Designing a nanobody against a Brachybacterium DUF1795 domain-containing protein

A tryptophan on a helix is the only aromatic residue at the site we are looking at today. Around it lie valines, threonines and glutamates, spread over helices, strands and loops. Our target is a DUF1795 domain-containing protein from Brachybacterium, possibly just one domain of it, and our binder is a 117-residue nanobody. Every structure here is a model, and every binding effect is a prediction from those models, with nothing measured.

The target sequence: MTTATRTVTVQDPESTVPPMALDLPAGWVEVADAGPVLGAFSDARSLDPGIASNATLTAVPLAAGTDLEAWQSVVREEQLSTLPDLQVIEDRRLDTDDGTAQWHDSSVMTDPNGATLLVRRWSRVVPGIGLTLTLTTLPTVDARHGELFDGLAASWRLGASPRNGDSDARS

The starting nanobody: EVQLVESGGGLVQPGGSLRLSCVGSGRTFRLYTVGWYRQAPGQEPEFLARINSFGRTTYADSVKGRFTISRDLAKSTVYLQMDYLKPEDTAVYYCNAELGFLNVDAWGQGTQVTVSS

The two are predicted to dock like this:
Amino acid sequence: MTTATRTVTVQDPESTVPPMALDLPAGWVEVADAGPVLGAFSDARSLDPGIASNATLTAVPLAAGTDLEAWQSVVREEQLSTLPDLQVIEDRRLDTDDGTAQWHDSSVMTDPNGATLLVRRWSRVVPGIGLTLTLTTLPTVDARHGELFDGLAASWRLGASPRNGDSDARS
Amino acid sequence: EVQLVESGGGLVQPGGSLRLSCVGSGRTFRLYTVGWYRQAPGQEPEFLARINSFGRTTYADSVKGRFTISRDLAKSTVYLQMDYLKPEDTAVYYCNAELGFLNVDAWGQGTQVTVSS
């Protein structure tokens, strides 16, 4: 029996990063020890050897007044200085159905073992914080299942931070 | 490209203290999560501590209470303060910096710490 999607929620109660939700595709699971990222998710049904498709949510602090395009300019500079073999496929602003501005970029790179990876990122800004959803996969997987990854990104949504502002809201 | 330079290793007696430094290049270093790892001969590498770009720290159980990671953004430096050192802390210590939204990391060349009588 296959279920369609399952909603997961990511929350860091000790920061101002807003809670986030995603609708995971069937067969995807949350990775228990996410390390330095806010959330990590992986396709547990991958049949191919090598990398399973995976997604991460990250947050970084931004200087006051930094908007989406200014932040993506910093990201682009860092990409070019750090990843000399990177080939950019797409790098553009998206307007989402809910009116939230996002940035999408897609690129290919070679990992240390010589495999070609495809990385897609969706980025957005809230005050003082840059948020990124990063998908890492294989080019052949993206060619066959790109609509599934678009659906994952479209499900990415934000909420209010419950501990930093709302615990005192009844006053 | 981010470059990392470790310093502060050396020979110290058991019970002593040492502070390691990891200096990062580039104006984006402040966005990186920085961690310390060590590897003794014949052993697997061991995670010790990390500090993210918001200042949140994480420690391995083996060093909690004895090691403290900290970060000076103005000096582009991450420190590992090591107290109450034991002979089993003898290893090469490595600094690692990760930038998760780009799937990149960098490693330093390592600095030797030797704890012996």
């Amino acid at each position: 029996m296959t279920t369609a999607t399952r909603t997961v929620t990511v929350q860091d109660p000790e920061s101002t990063v807003p809670p986030m939700a995603l609708d995971l595709p069937a067969g995807w699971v949350e990775v228990a020890d996410a390390g330095p990222v806010l959330g990590a998710f992986s396709d547990a049904r991958s049949l191919d050897p090598g990398i399973a498709s995976n997604a991460t949510l990250t947050a970084v602090p931004l200087a006051a007044g930094t908007d989406l395009e200014a932040w993506q300019s910093v990201v682009r500079e860092e990409q070019l200085s750090t990843l000399p073999d990177l080939q950019v496929i797409e790098d553009r602003r998206l307007d989402t159905d809910d009116g939230t501005a996002q940035w999408h970029d897609s690129s290919v790179m070679t990992d240390p073992n010589g495999a070609t990876l495809l990385v897609r990122r969706w980025s957005r800004v809230v005050p003082g914080i840059g948020l990124t959803l990063t998908l890492t996969t294989l080019p052949t997987v993206d060619a066959r299942h790109g609509e599934l990854f678009d659906g994952l990104a479209a499900s990415w949504r934000l909420g209010a931070s419950p501990r930093n502002g709302d615990s005192d809201a009844r006053s | 490209e981010v470059q990392l330079v470790e310093s502060g290793g050396g020979l110290v007696q058991p019970g002593g203290s040492l502070r390691l430094s990891c200096v990062g290049s580039g104006r984006t270093f402040r966005l990186y999560t920085v961690g310390w790892y060590r590897q003794a001969p014949g052993q697997e590498p061991e995670f010790l501590a990390r500090i993210n770009s918001f200042g949140r720290t994480t420690y391995a159980d083996s060093v909690k209470g004895r090691f403290t990671i900290s970060r000076d953004l103005a000096k582009s430096t991450v420190y590992l303060q090591m107290d109450y050192l034991k002979p089993e802390d003898t290893a090469v210590y490595y600094c690692n910096a990760e930038l998760g939204f780009l799937n990149v990391d960098a490693w330093g060349q390592g600095t030797q710490v030797t704890v012996s009588s």

Residues are numbered sequentially along each chain, without an antibody numbering scheme. At the outset, the nanobody's CDR1 faces the target's helix at Glu77 and Glu78, CDR2 lies against Ala59 to Pro61, and CDR3 reaches both helix and strands. Mutations are always in the binder, and each mutant is built on the running best and compared with it.

Mutant 1. Leu31Trp/Arg56His improves predicted binding. In CDR1, Leu31 only grazes the target's Val60 and Pro61, whereas tryptophan packs against Val60, Leu62, Trp71, Val74 and Val75 and hydrogen-bonds to the Pro61 backbone. In CDR2, His56 gives up the arginine's salt bridge to target Asp12 and rests on Glu14. A large ring filling a hydrophobic hollow is the likelier source of the gain, though the mutations are not tested apart. Both are carried forward.

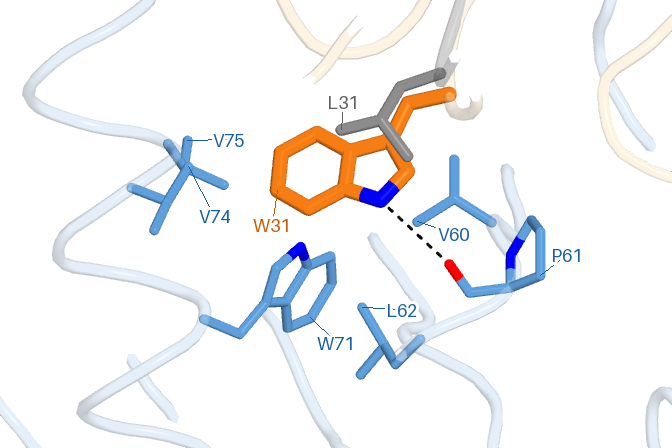
Leu31Trp near Val60, Pro61, Trp71 and Val75, with the old side chain in gray, the new one in orange and target residues in blue. Only one of the repeated predictions is pictured each time, with dashes for its possible hydrogen bonds; the description keeps to bonds found in a majority of the models.

Mutant 2. Phe101Tyr ranks lower. This CDR3 ring keeps its packing on the target's Val60, Val75 and Thr132, keeps its backbone hydrogen bond to Arg121, and even adds Thr58. Those contacts do not explain the loss. Perhaps the new hydroxyl is buried without a partner, a cost that phenylalanine avoids.

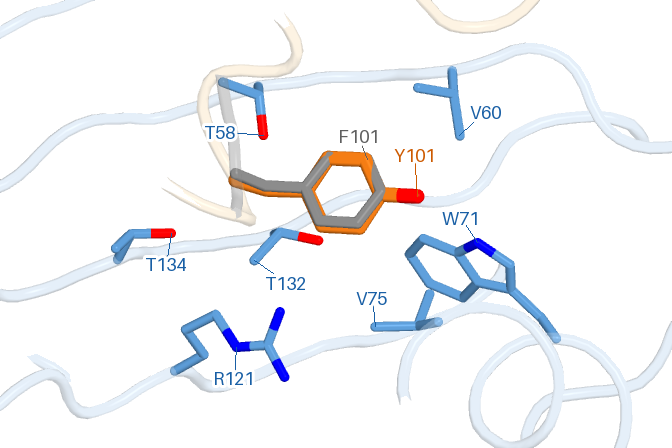
Phe101Tyr among the target's Thr58, Val60, Val75, Arg121 and Thr132.

Mutant 3. With Leu102Ser, the modelled interface deteriorates. Leucine in CDR3 lies against the target's Glu78 and Gln79, and serine reaches only Gln79. Polar side chains still have carbon stems to pack against, and serine is probably too short to cover them. A new contact between binder Asn103 and target Met109 does not make up the difference.

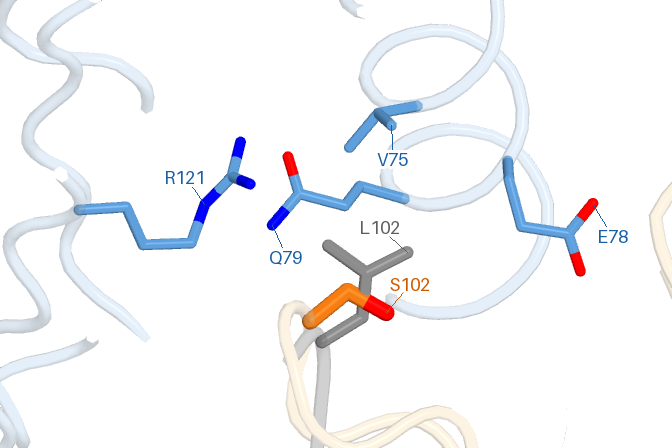
Leu102Ser with the target's Val75, Glu78, Gln79 and Arg121.

Mutant 4. Arg27Trp/Leu102Glu reduces predicted binding sharply. The model no longer places the nanobody with confidence, so we can reason only from the old contacts. Binder Arg27 packs on target Val74 and forms a salt bridge with Glu77, which tryptophan cannot do. Glutamate at 102 would bring a negative charge up to the target's Glu78. Either could be responsible.

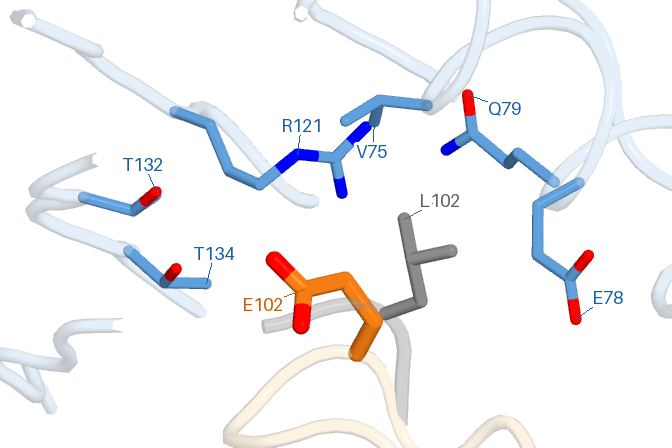
Leu102Glu laid onto the earlier design's pose, near the target's Glu78, Gln79 and Arg121.

Mutant 5. Predicted binding is reduced for Arg30Lys/Ser53Phe. Binder position 30 only brushes target Pro61 with either side chain. Phenylalanine at 53 extends the serine's Pro61 contact to Ala59 and Val60, but its neighbour Phe54 loses Val60 and Pro61, and binder Trp31 loses Leu62. It looks as though the new ring competes for a surface that is already occupied.

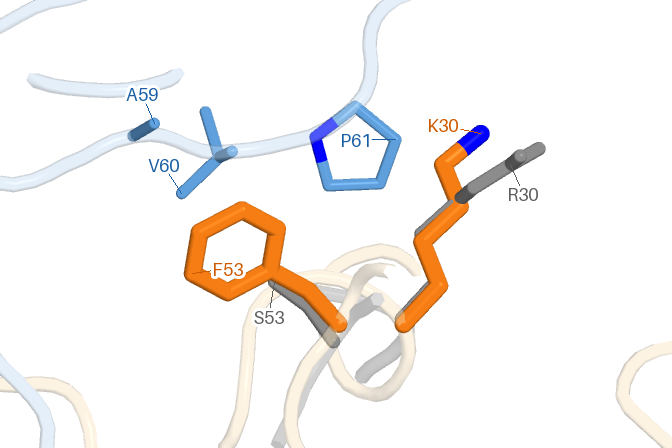
Ser53Phe and Arg30Lys beside the target's Ala59, Val60 and Pro61.

Mutant 6. Thr28Asn/Trp31Val/Phe54Val ranks far lower. No reliable binding mode emerges. In the running best, binder Thr28 hydrogen-bonds to target Glu78, Trp31 fills the hollow by Trp71, and Phe54 covers Val17 and Ala59 to Pro61. Valine is hydrophobic but much smaller than either ring, so lost packing is a plausible cause, although we cannot divide the blame.

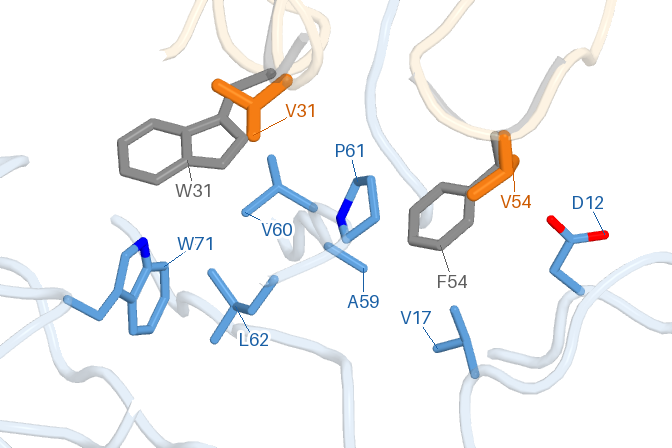
Trp31Val and Phe54Val laid onto the earlier design's pose, near the target's Val17, Val60, Pro61 and Trp71.

Mutant 7. The modelled interface deteriorates badly with Arg27Asp/Ser53Phe. The nanobody's placement becomes uncertain. Aspartate puts a negative charge where arginine pairs with the target's Glu77, and phenylalanine again brings bulk next to Pro61. Mutant 5 holds a pose with that same phenylalanine, so the charge reversal probably adds damage of its own.

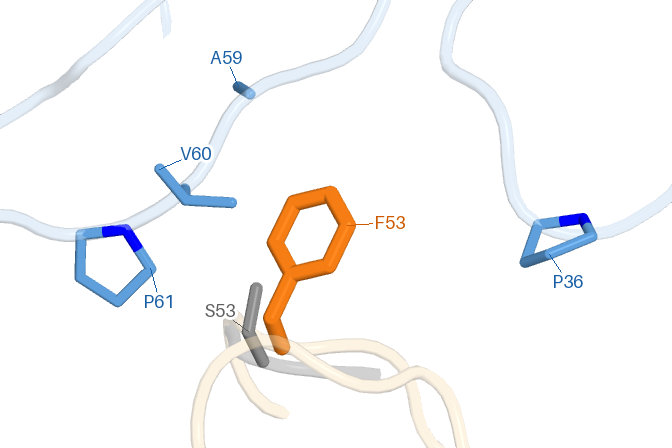
Ser53Phe with the target's Pro36, Ala59, Val60 and Pro61.

Mutant 8. Arg30Lys/Phe54Thr brings a large drop in predicted binding. Again the model cannot settle on a complex. The lysine is a conservative swap at the edge of the interface, so suspicion falls mainly on binder position 54. A small, partly polar threonine is unlikely to replace a ring spanning the target's Val17, Ala59, Val60 and Pro61.

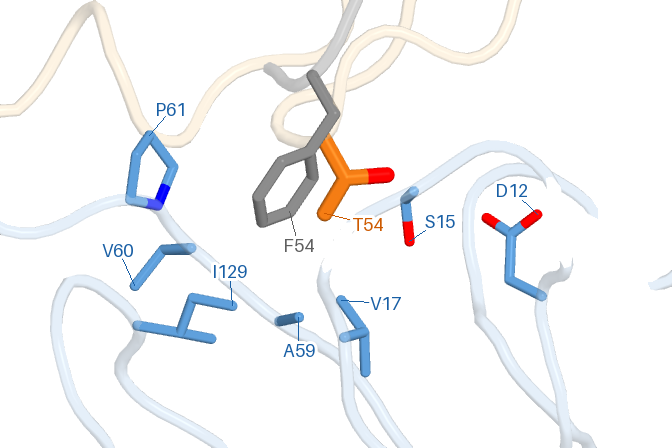
Phe54Thr near the target's Val17, Ala59, Val60, Pro61 and Ile129.

Mutant 9. Arg27Ser/Tyr32Asp ranks lower. Ser27 hydrogen-bonds to the target's Glu78, but the arginine's Glu77 salt bridge and Val74 packing are gone. Asp32 loses the tyrosine's hydrogen bond to Glu78 and makes no lasting contact. Binder Thr28 also lets go of Glu78, and Trp31 of Val75. Despite some gains elsewhere, making CDR1 more negative seems to loosen its hold on this acidic helix.

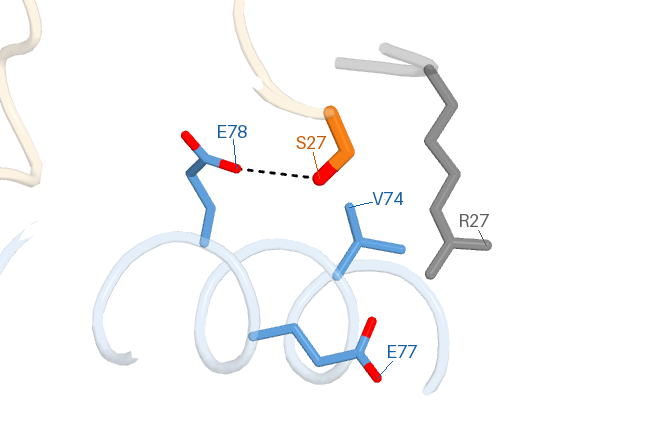
Arg27Ser facing the target's Val74, Glu77 and Glu78.

Mutant 10. With Phe54Tyr/Val104Glu, predicted binding is greatly reduced. Tyr54 keeps the phenylalanine's contacts, adds target Ser15 and hydrogen-bonds to the Val60 backbone. In CDR3, Glu104 retains the valine's contact with target Thr82 but loses Leu83. The contacts hardly account for so large a fall. An acid beside a hydrophobic patch on an already acidic helix may be the problem, but the tyrosine cannot be cleared.

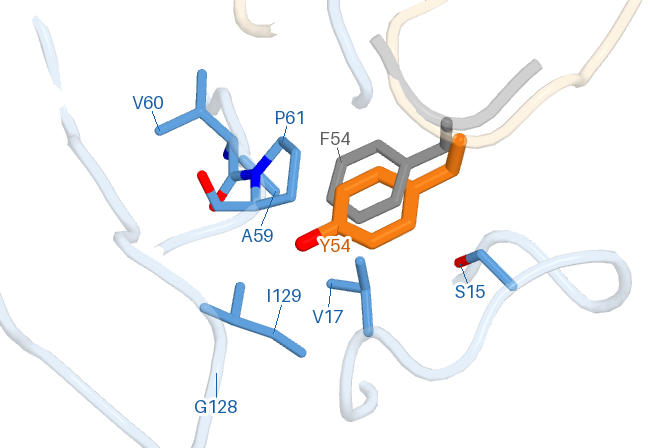
Phe54Tyr with the target's Ser15, Val17, Ala59, Val60 and Pro61.

Mutant 11. Asn103Leu improves the modelled interface. In the running best, this CDR3 asparagine makes only glancing contact with the target's Val119 and Thr136. Leucine is similar in size but nonpolar, and it packs on Met109 and Val119, which presumably suits these hydrophobic strand residues better than an amide does. Binder Arg50 also gains target Gly35 and Pro36, and Phe54 gains Ile129. Here a single mutation earns the credit, and Leu103 joins the running best.

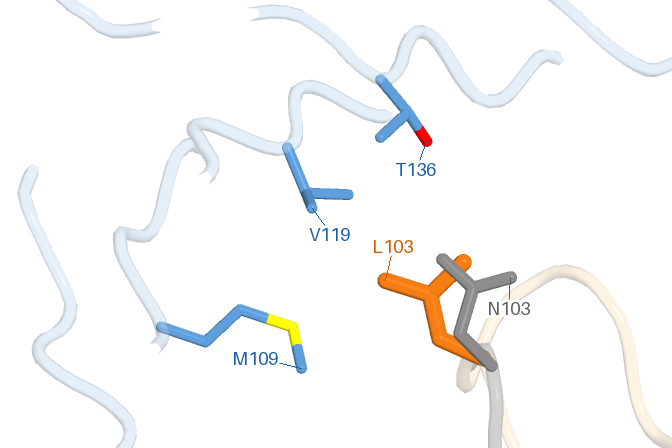
Asn103Leu against the target's Met109, Val119 and Thr136.

Mutant 12. Phe54Gln/His56Lys/Val104Asp ranks much lower. There is no trustworthy pose to inspect. The mutations remove the binder's ring over target Val60 and Pro61, the histidine that now hydrogen-bonds to Asp12 and the Glu14 backbone, and the valine on Thr82. Turning hydrophobic contacts polar is a likely cause, in keeping with mutants 8 and 10, but none of the changes is isolated.

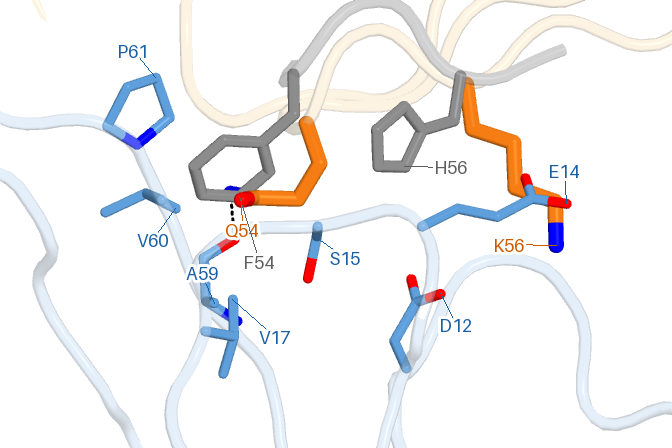
Phe54Gln and His56Lys near the target's Asp12, Glu14, Val60 and Pro61.

Mutant 13. Val104Ile leaves predicted binding essentially unchanged. Both side chains pack on the target's Thr82, so the extra carbon appears to add little. Elsewhere, binder Phe54 and His56 pick up target Thr16, while Trp31 loses Leu62. The running best keeps its valine.

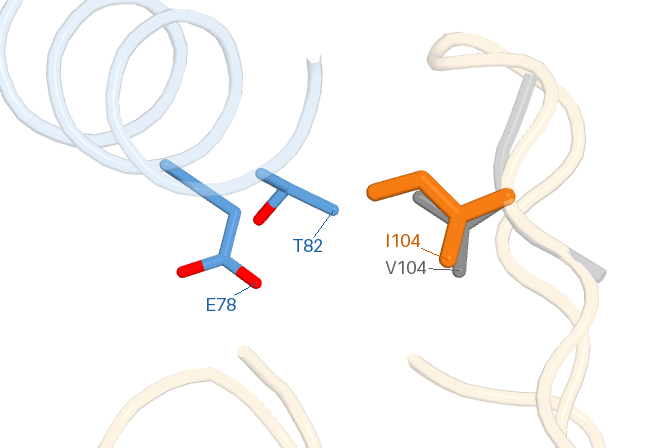
Val104Ile beside the target's Glu78 and Thr82.

Mutant 14. Thr28Ser/Glu98Gln/Gly100Pro ranks higher. Ser28 preserves the threonine's hydrogen bond and packing with target Glu78, and Gln98 stays on Pro36 while shedding a negative charge. The clearest change is at binder position 100, where glycine scarcely reaches target Thr134 and proline packs on Pro36, Val37 and Thr58. Proline may also stiffen CDR3, and losing an acid may help against an acidic target. The gain belongs to the set, and all three are carried forward.

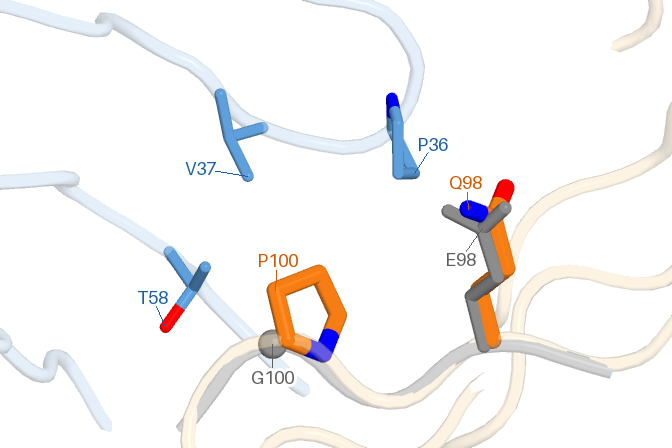
Gly100Pro and Glu98Gln next to the target's Pro36, Val37 and Thr58.

Mutant 15. For Ser28Asp/Pro100Ala/Leu102Phe, the modelled interface deteriorates severely. Asp28 loses the serine's hold on target Glu78, as we might expect of like charges. Ala100 makes a backbone hydrogen bond to Thr58 but gives up the proline's packing. Phe102 keeps target Gln79 and loses Glu78, so a bigger hydrophobic side chain does not necessarily cover more. Any or all of these losses may contribute.

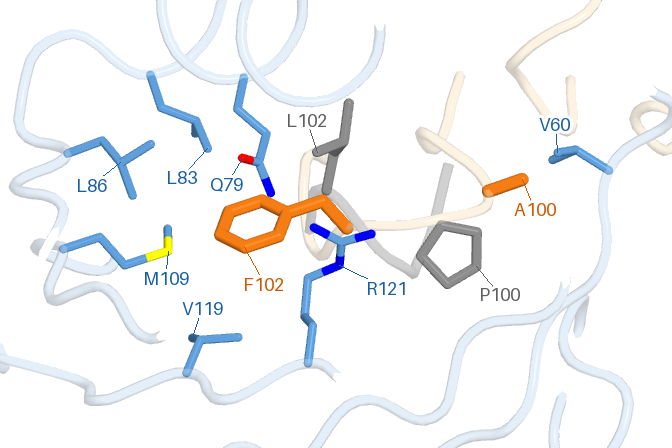
Leu102Phe and Pro100Ala with target residues including Val60, Gln79, Met109 and Arg121.

Mutant 16. Val104Ile/Asp105Glu ranks about level with the running best. Isoleucine now reaches target Leu83 as well as Thr82, while neither acid at binder position 105 makes a persistent contact. Binder Tyr32 and Leu102 gain some packing too, yet the extra contacts bring no clear predicted benefit. Neither mutation is kept.

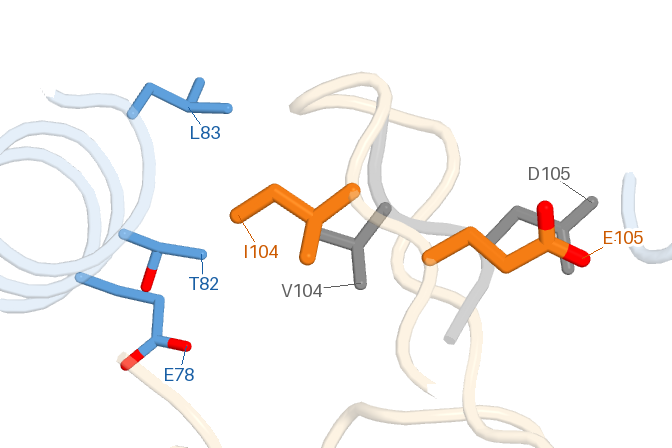
Val104Ile and Asp105Glu near the target's Glu78, Thr82 and Leu83.

Mutant 17. Predicted binding is strongly reduced by Tyr32Arg/Ser53Phe/Phe101Glu. The model finds no convincing placement. Binder Tyr32 has no stable contact to lose by this stage, and Phe53 again risks crowding at target Pro61. Glu101 would put a charge where the ring packs on the target's Val60, Val75 and Thr132. That seems especially costly, even with target Arg121 nearby, though it is not tested alone.

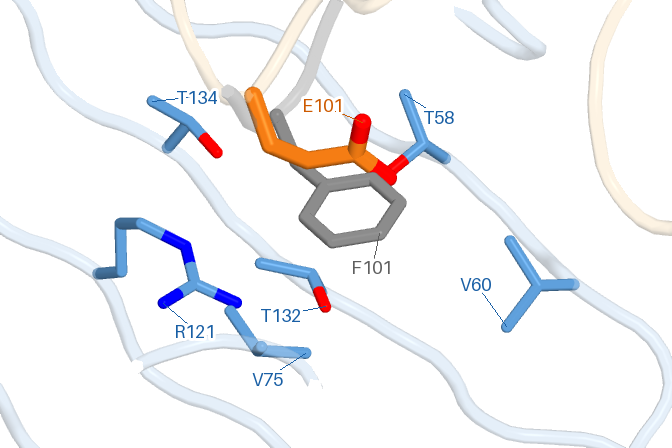
Phe101Glu among the target's Val60, Val75, Arg121 and Thr132.

The overall best is therefore mutant 14, which carries Thr28Ser/Leu31Trp/Arg56His/Glu98Gln/Gly100Pro/Asn103Leu. It ranks far higher than the starting nanobody, and its interface is modelled with confidence.

The final sequence: EVQLVESGGGLVQPGGSLRLSCVGSGRSFRWYTVGWYRQAPGQEPEFLARINSFGHTTYADSVKGRFTISRDLAKSTVYLQMDYLKPEDTAVYYCNAQLPFLLVDAWGQGTQVTVSS

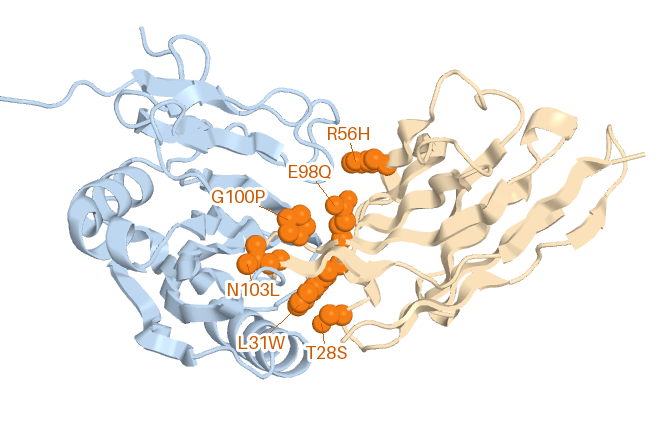
The whole final complex, with the target in pale blue, the binder in pale orange and the side chains that differ from the start as orange spheres.

So what does this target want from a binder? The predictions favor a hydrophobic core built around its Val60, with tryptophan at binder position 31 reaching Trp71, Val74 and Val75, and phenylalanines at 54 and 101 covering Pro61 and Thr132 respectively. In CDR3 they favor leucine at 102 along target Glu78 and Gln79, leucine at 103 on Met109 and Val119, and either valine or isoleucine at 104 on Thr82. Proline at 100 against target Pro36 and Val37, glutamine at 98 and histidine at 56 also belong to the favored design, though each arrives with other mutations.

At the rim, the predictions favor arginine at binder position 27 opposite target Glu77, and a small hydroxyl side chain at 28 for Glu78. They argue against new acids facing that helix, a bulky residue at 53, smaller side chains in place of the core rings, and even an added hydroxyl at 101. Most of those warnings rest on combined mutations, so the evidence for individual positions is firmest at 101, 102, 103 and 104.